Minibinder design against a TraR/DksA family regulator

The target is a transcriptional regulator of the TraR/DksA family from Gammaproteobacteria, and the sequence used may cover only one domain of it. The binder is a helical miniprotein of 93 residues.

Target sequence: MDDAQRLALKHKLLAEAESLRACLESGAEAAAPVQLDQASVGRLSRMDAMQSQAMAIETRRRQQLALRQIEISLTRIDASDFGYCVDCDEPIDPRRLLLNPTLTCCTRCASVRESSS

Starting binder sequence: GPEEQEEQLEKLREERKEAISQAEADRKADELVDILDEKDEEKRKERLREYLEEFADKPKLFEAGKKLLDMNPSDKPRRLSEFGKVLQEQAQR

Predicted complex (target, then binder):
């Protein structure tokens, strides 16, 4: 991956990280425990609220993981070995990196890891 | 209120219908790269159409993927990056 492609990808990762941080800040209220008025809400509405909270917690967890993966990629993107497979040192196809910037393995080594786990 | 909670729950159900696994997202990304290596333009276009049909039940991915059908060479990096963003957003763990 050349320097211009690397810089463009870095800018996209920074923008995505900023968007995720904003989502995590606004989503904290939805994931927080909510006290429900049992007299006016009823049993079925309380169960729906708890299910909504559980879905929000899971969405937040996935966003936190995605943010961490982007942050890891950002620490690597300036390294001279960015875009090379960590297992075999061969170049990773730039198009795969455009599709998923957090990749660390080429297609062959990724397949080997799936088979050996 | 209950109407707001029901609307919020329905939105989350719709988001889960869009979901794909990370493994499926990785396979779809690799398949796209393989299609783009096809040298026969008409065969490449047909394979892209078939690729898109696999997302017919996932509107966000389908709409993003439609932009891949007529991309010119100068737009390819941008269009791949934009589709990749949607692909990774719909990947769930």
């Amino acid at each position: 991956m050349d320097d211009a492609q690397r810089l463009a990808l870095k800018h996209k990762l920074l923008a995505e990280a900023e968007s995720l941080r904003a989502c995590l800040e606004s989503g904290a209220e939805a994931a927080a425990p909510v006290q429900l008025d049992q007299a006016s809400v009823g049993r079925l509405s309380r169960m729906d609220a708890m299910q909504s909270q559980a879905m929000a917690i899971e969405t937040r967890r996935r966003q936190q993981l995605a943010l961490r993966q982007i942050e890891i990629s950002l620490t690597r993107i300036d390294a001279s070995d960015f875009g090379y497979c960590v297992d075999c040192d061969e170049p990773i196809d730039p198009r795969r990196l455009l599709l998923n910037p957090t990749l660390t393995c080429c297609t062959r080594c990724a397949s080997v890891r799936e088979s050996s786990s | 209120g209950p109407e707001e909670q029901e609307e919020q729950l329905e939105k989350l159900r719709e988001e889960r219908k869009e979901a794909i696994s990370q493994a499926e997202a990785d396979r779809k990304a690799d398949e796209l790269v393989d299609i783009l290596d096809e040298k026969d333009e008409e065969k490449r276009k047909e394979r892209l159409r078939e690729y898109l049909e696999e997302f017919a039940d996932k509107p966000k991915l389908f709409e993003a993927g439609k932009k891949l059908l007529d991309m010119n060479p100068s737009d390819k990096p941008r269009r791949l990056s934009e589709f990749g963003k949607v692909l990774q957003e719909q990947a769930q763990r």

The site is mostly helical. Binder helix 1 lies along the target's Gln51 and Met55, while helices 2 and 5 meet the stretch from the target's Arg95 to Asn100, with helix 5 also reaching the target's Lys12. All structures and binding outcomes described here come from computational prediction, and none has been measured. Each variant is built on the best design so far, called the current lead, and compared with it. Replacements are always in the binder.

1. Arg93 to Ala, at the binder's C-terminus, leaves predicted affinity about the same. The arginine only grazes the target's Glu58 and Arg62, and alanine stays at the fringe of Arg62, so there seems little to lose. The starting design remains the current lead.

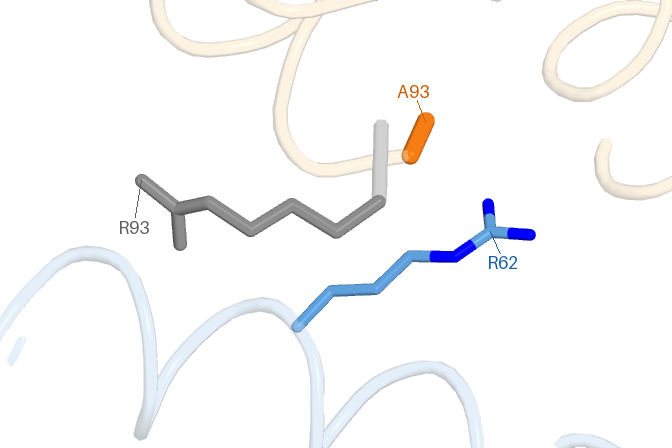
Arg93 to Ala near the target's Arg62, with the old side chain gray, the new one orange and target residues blue. These views use one predicted model apiece and draw its polar contacts as dashes; the text follows the consensus of the predictions, so the two can differ.

2. Leu80 to Asn, in helix 5, makes the modelled interaction much weaker. The leucine rests against the target's Arg95, Leu98 and Leu99, whereas the variant cannot be placed reliably on the target. A small polar amide is probably a poor substitute on this largely hydrophobic surface. Leu80 stays.

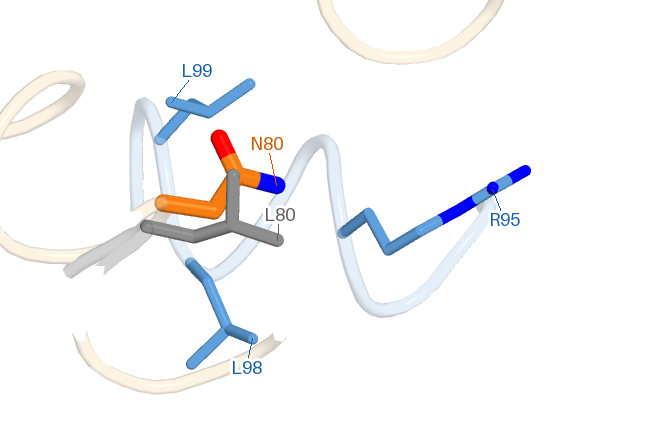
Leu80 to Asn, laid onto the earlier pose beside the target's Arg95, Leu98 and Leu99.

3. With Leu12 to Gln in helix 1, the variant performs on a par with the current lead in silico. Both side chains lie against the target's Met55, which suggests that this contact does not need a strictly hydrophobic partner. The replacement is not kept.

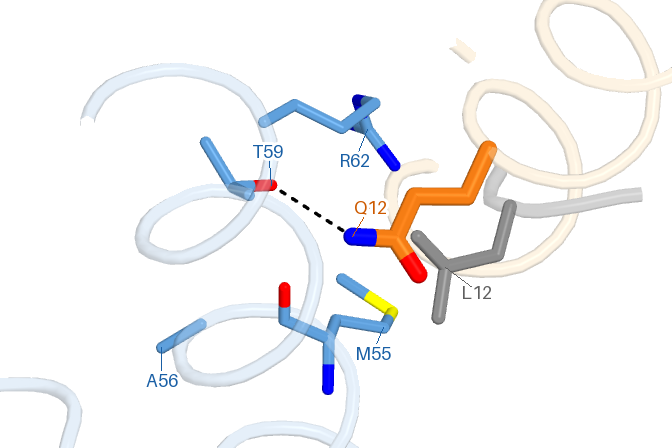
Leu12 to Gln with the target's Met55, Ala56, Thr59 and Arg62.

4. Leu9 to Arg, also in helix 1, is computed to be neutral. The leucine's contact with the target's Gln51 disappears and arginine finds no lasting partner, while the binder's Glu89 comes near the similarly charged Glu16 of the target. The Leu9 contact appears dispensable, and the current lead is unchanged.

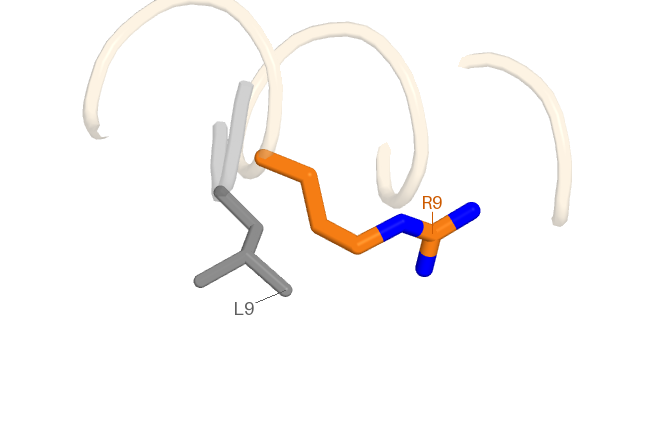
Leu9 to Arg, with no target residue close enough to be drawn.

5. Leu80 to Pro and Gly84 to Tyr, both in helix 5, are together expected to reduce affinity sharply. No dependable binding arrangement emerges. Proline removes the leucine that covers the target's Arg95, Leu98 and Leu99 and may distort the helix. Tyrosine adds bulk where glycine just brushes the same target leucines. Either could be responsible, and neither is kept.

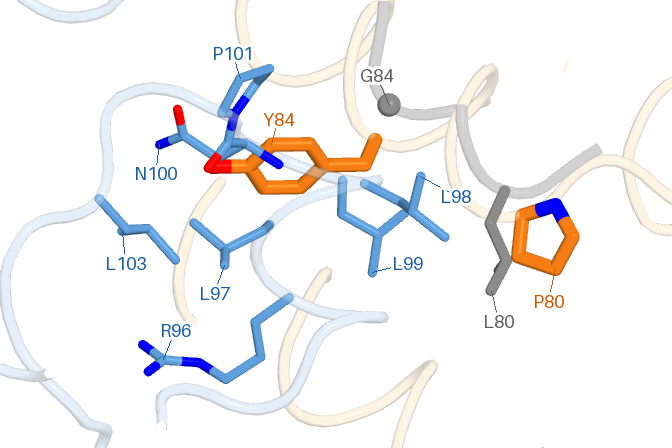
Leu80 to Pro and Gly84 to Tyr, laid onto the earlier pose near target residues Arg96 to Pro101 and Leu103.

6. When Asp30 to Tyr is paired with Val33 to Asp in helix 2, predicted affinity decreases greatly. In the current lead, Asp30 forms a salt bridge with the target's Arg96 and Val33 leans on the target's Arg95. The variant has no trustworthy pose. Losing the charge pair or putting a carboxylate in place of a nonpolar contact could each hurt, but the effects cannot be separated. Both are dropped.

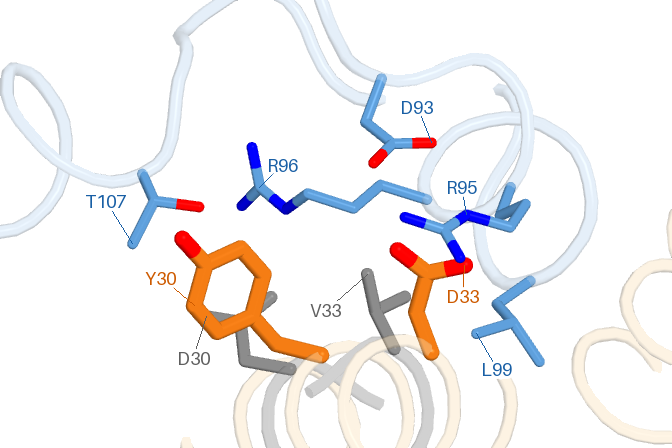
Asp30 to Tyr and Val33 to Asp, laid onto the earlier pose near the target's Asp93, Arg95, Arg96, Leu99 and Thr107.

7. Ala29 to Gly, in helix 2, outperforms the current lead in silico. Alanine sits against the target's Leu99, which glycine hardly reaches, but the binder's Asp26 gains a hydrogen bond to the target's Asn100. Removing the methyl group may let the helix settle in a way that allows this bond. The variant becomes the current lead.

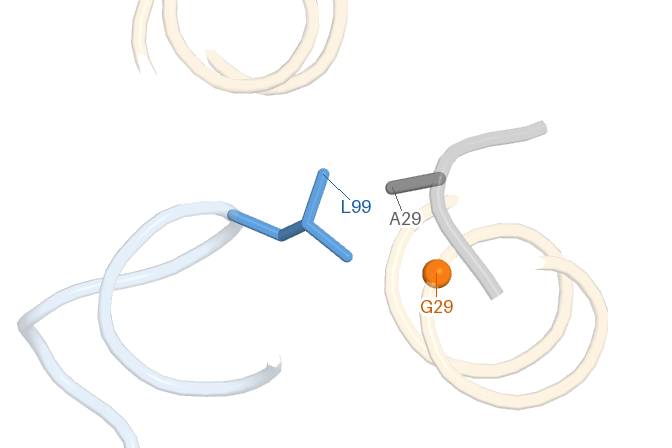
Ala29 to Gly beside the target's Leu99.

8. Pro2 to Asp in helix 1, combined with Gln88 to Leu in helix 5, is computed to be strongly unfavorable. Pro2 only skims the target's Asp48, whereas Gln88 hydrogen-bonds to the backbone of the target's Leu99 and lies against Asn100. The variant's placement is uncertain. Leucine cannot make that bond, and aspartate could repel Asp48, so both are plausible causes. Neither is carried forward.

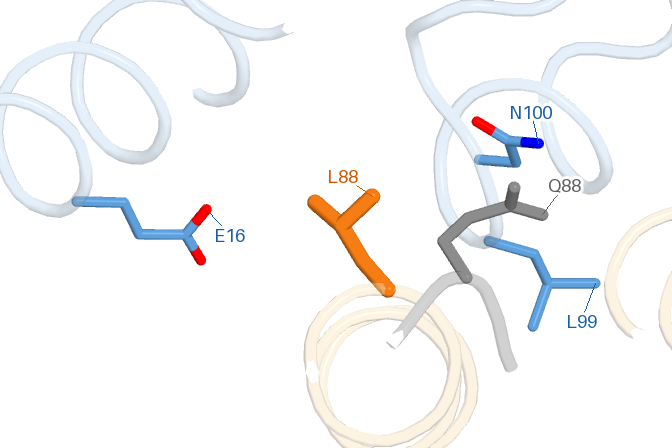
Gln88 to Leu with the target's Glu16, Leu99 and Asn100.

9. Leu12 to Tyr and Glu15 to Arg, in helix 1, produce no clear change in the modelled interaction. Tyrosine keeps the contact with the target's Met55 and extends to Glu58. Arginine hydrogen-bonds to the target's Thr59, where glutamate had only a faint contact with Arg62. The added contacts bring no net benefit, so the current lead stands.

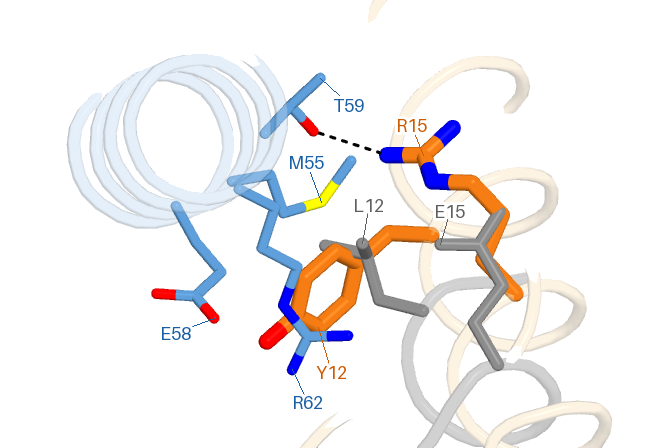
Leu12 to Tyr and Glu15 to Arg with the target's Met55, Glu58, Thr59 and Arg62.

10. Gln88 to Leu on its own greatly decreases predicted affinity. Leucine still touches the target's Asn100 but loses the hydrogen bond to the Leu99 backbone, and the binder's Lys85 leaves the target's Glu16. New bonds from the binder's Asp26 and Asp30 to the target's Arg96 and Thr107, respectively, do not compensate. The position seems to need a polar side chain, and this replacement alone could account for variant 8. Gln88 stays.

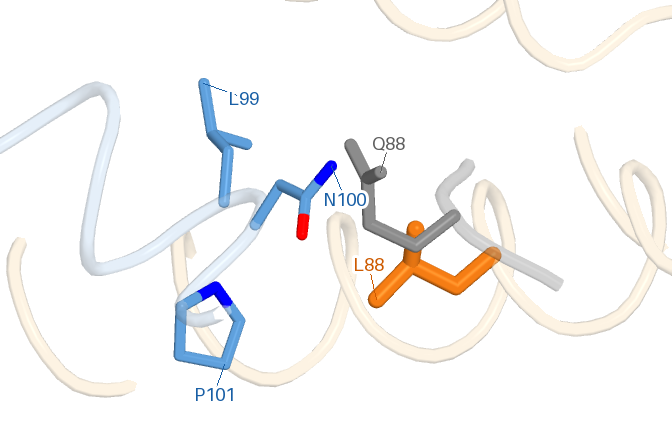
Gln88 to Leu with the target's Leu99, Asn100 and Pro101.

11. Gln5 to Pro and Arg16 to Asp, in helix 1, leave the modelled interaction about as strong as before. Position 5 gives up its backbone hydrogen bond and packing with the target's Asp48, along with its contact with Ser52. At position 16, a salt bridge to the target's Glu58 becomes a like-charge pairing. The gains and losses elsewhere match those of variant 10, including loss of the bond from Gln88 to the target's Leu99, so that bond alone does not explain why leucine fares poorly at position 88. The pair is not kept.

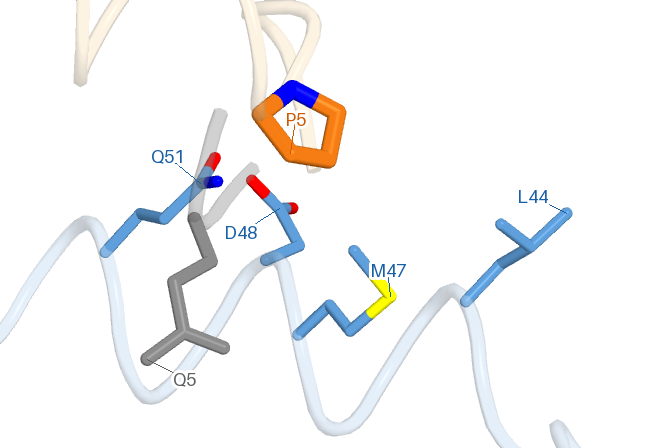
Gln5 to Pro with the target's Leu44, Met47, Asp48 and Gln51.

12. Gln5 to Asn in helix 1, with Leu32 to Phe in helix 2, underperforms by a wide margin in silico. The contacts of Gln5 with the target's Asp48 and Ser52, and of Leu32 with the target's Leu99, give way to an ill-defined complex. Since variant 11 tolerates proline at position 5, crowding by the phenylalanine ring is the likelier cause, though it is not tested alone. Both are discarded.

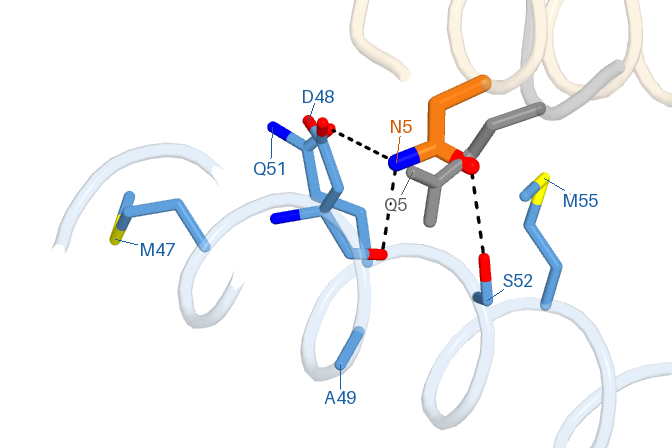
Gln5 to Asn with the target's Met47, Asp48, Gln51, Ser52 and Met55.

13. Ser81 to Tyr, in helix 5, is expected to enhance affinity. Serine makes only glancing contact with the target's Leu9, Lys12 and Leu98, while the ring lies against Leu9 and Lys12, probably filling space that serine leaves open. The binder's Gly1 also gains a backbone hydrogen bond to the target's Asp48. Like charges come together, with binder Glu4 near target Asp48 and binder Arg93 near target Arg61, but the variant still becomes the current lead.

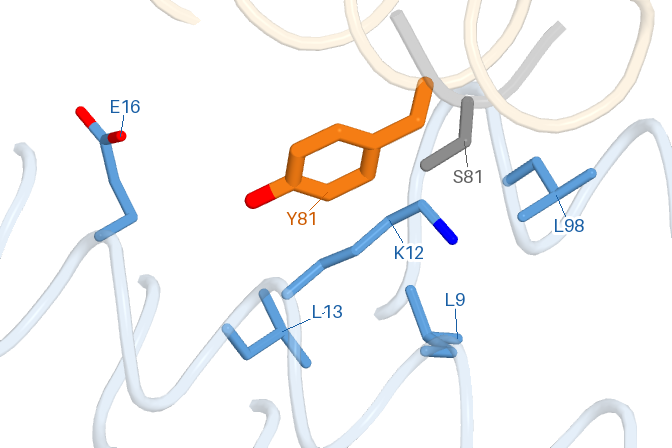
Ser81 to Tyr with the target's Leu9, Lys12, Leu13, Glu16 and Leu98.

14. After Leu12 to Ala in helix 1, predicted affinity holds steady. Alanine no longer reaches the target's Met55, and the binder's Gly1, Gln5 and Gln8 lose contacts with the target's Asp48, Gln51 and Met55, respectively. Together with variants 3 and 9, this suggests that position 12 contributes little. Leucine is retained.

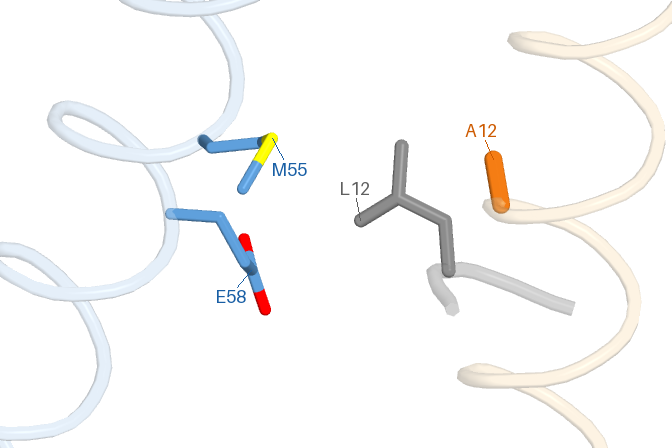
Leu12 to Ala near the target's Met55 and Glu58.

15. With Pro77 to Ser in helix 5 and Arg93 to Gln at the C-terminus, the modelled interaction gets stronger. Like proline, serine only brushes the target's Leu98, and it also skims Lys12. Glutamine removes a positive charge beside the target's Arg61 and Arg62 and makes little contact with either. The binder's Asp26 gains a salt bridge and backbone hydrogen bond with the target's Arg96, and Asp30 bonds to the target's Thr107, while Gln88 loses its bond to the target's Leu99. Relief of repulsion may help, but alanine at position 93 is neutral in variant 1, and neither replacement is isolated here. Both enter the current lead.

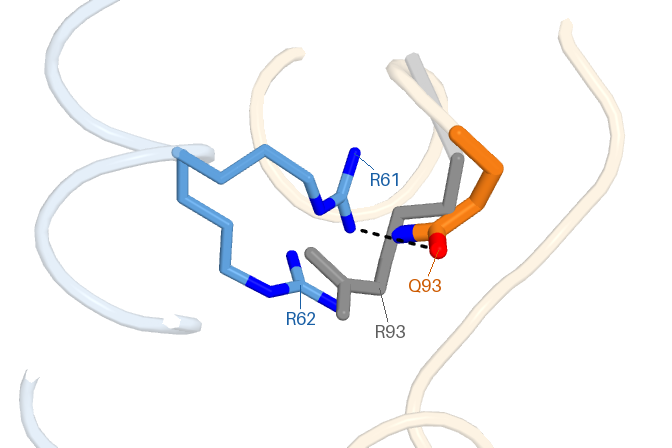
Arg93 to Gln near the target's Arg61 and Arg62.

16. Glu7 to Gln in helix 1 and Asp30 to Ala in helix 2 are jointly computed to make little difference. Position 7 loses its hydrogen bond to the target's Gln51. Alanine still touches the target's Arg96 but gives up the salt bridge and the bond to Thr107, and the binder's Asp26 also loses its salt bridge to Arg96. These charge pairs appear less important than they look, which points tentatively to tyrosine's bulk or Val33 to Asp as the problem in variant 6. The current lead is unchanged.

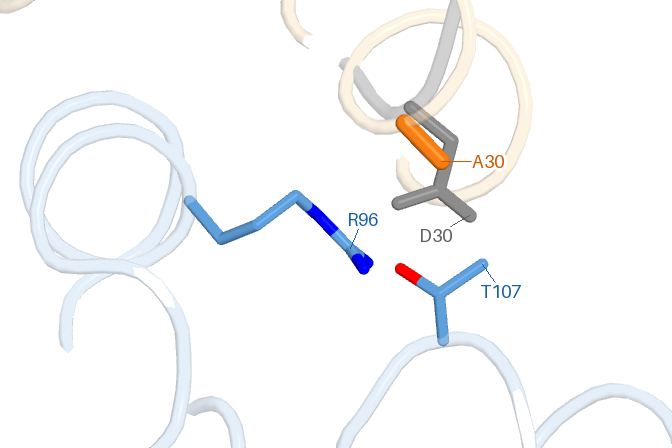
Asp30 to Ala with the target's Arg96 and Thr107.

17. Tyr81 to Val, in helix 5, is expected to reduce affinity markedly. In the current lead, tyrosine lies across the target's Leu9, Lys12 and Leu13 and hydrogen-bonds to Glu16. Valine touches only the target's Lys12 and Leu98. Hydrophobicity alone seems insufficient without the ring's reach and its hydroxyl, and Tyr81 stays.

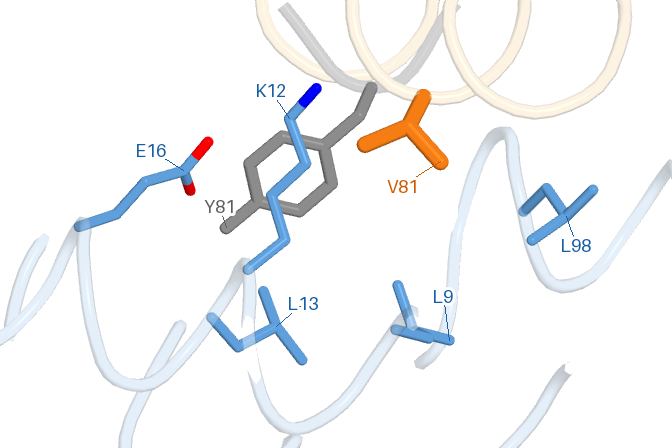
Tyr81 to Val with the target's Leu9, Lys12, Leu13, Glu16 and Leu98.

18. Glu4 to Lys, in helix 1, neither increases nor decreases predicted affinity appreciably. The glutamate's contact with the target's Met50 is lost, lysine finds no stable partner, and the salt bridge from the binder's Arg27 to the target's Glu114 disappears. Neither contact seems essential. The replacement is not adopted.

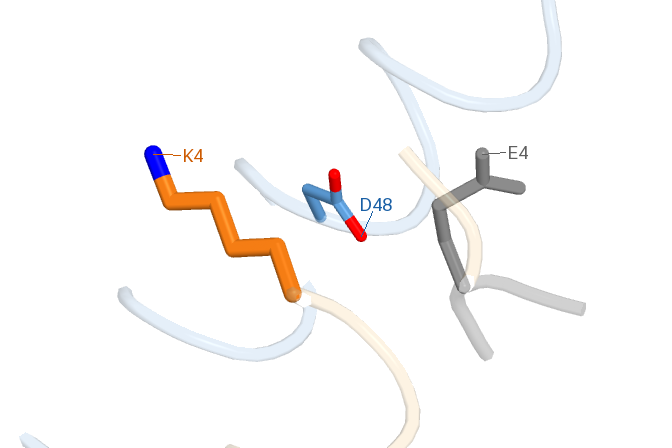
Glu4 to Lys near the target's Asp48.

19. Gln8 to Phe in helix 1, together with Tyr81 to Ala in helix 5, makes the modelled interaction weaker. Phenylalanine settles against the target's Ala54 and Met55, where glutamine only grazes Ala54, and the binder's Glu4 gains a backbone hydrogen bond to the target's Gln51. Alanine keeps only the contact with the target's Lys12, and the binder's Gln88 loses a hydrogen bond to the target's Asn100. Given variant 17, losing the tyrosine is the probable cost. The drop is smaller here, but whether phenylalanine offsets it or alanine fits better than valine is unresolved. Neither is kept.

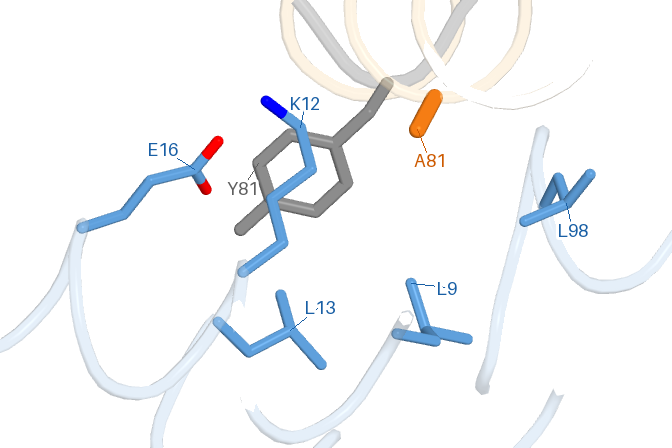
Tyr81 to Ala with the target's Leu9, Lys12, Leu13, Glu16 and Leu98.

The best design overall is variant 15, which carries Ala29 to Gly, Pro77 to Ser, Ser81 to Tyr and Arg93 to Gln. It far outperforms the starting design in silico, and its interface is predicted with confidence.

Final binder sequence: GPEEQEEQLEKLREERKEAISQAEADRKGDELVDILDEKDEEKRKERLREYLEEFADKPKLFEAGKKLLDMNPSDKSRRLYEFGKVLQEQAQQ

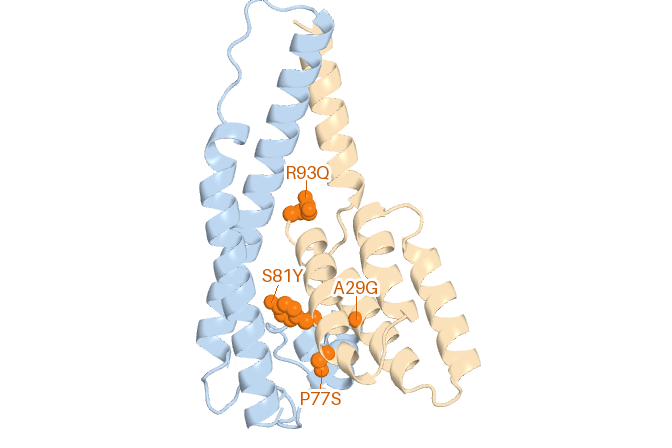
The whole final complex, with the target pale blue, the binder pale orange and side chains that differ from the start as orange spheres.

The predictions favor an interface carried mainly by binder helix 5. Position 80 calls for a hydrophobic side chain such as leucine over the target's Arg95, Leu98 and Leu99. Position 81 does best with tyrosine, which spans the target's Leu9, Lys12 and Leu13 and bonds to Glu16. Position 88 prefers polar glutamine, which in the final design hydrogen-bonds to the target's Asn100.

In helix 2, the predictions favor glycine over alanine at position 29. They also support keeping Leu32 and Val33 against the target's Leu99 and Arg95, although that evidence comes from paired replacements. The binder's Asp26, Asp30 and Asp37 complement the target's Arg95 and Arg96, but the Arg96 salt bridges appear dispensable and Asp37 is untested. Serine at position 77 and uncharged glutamine at position 93 are favored as a pair. Helix 1 tolerates many replacements with little computed effect. The things to avoid are a polar or helix-breaking residue at position 80, a short side chain at 81, leucine at 88 and, less certainly, added bulk or charge where the binder closes around the target's Arg95 and Leu99.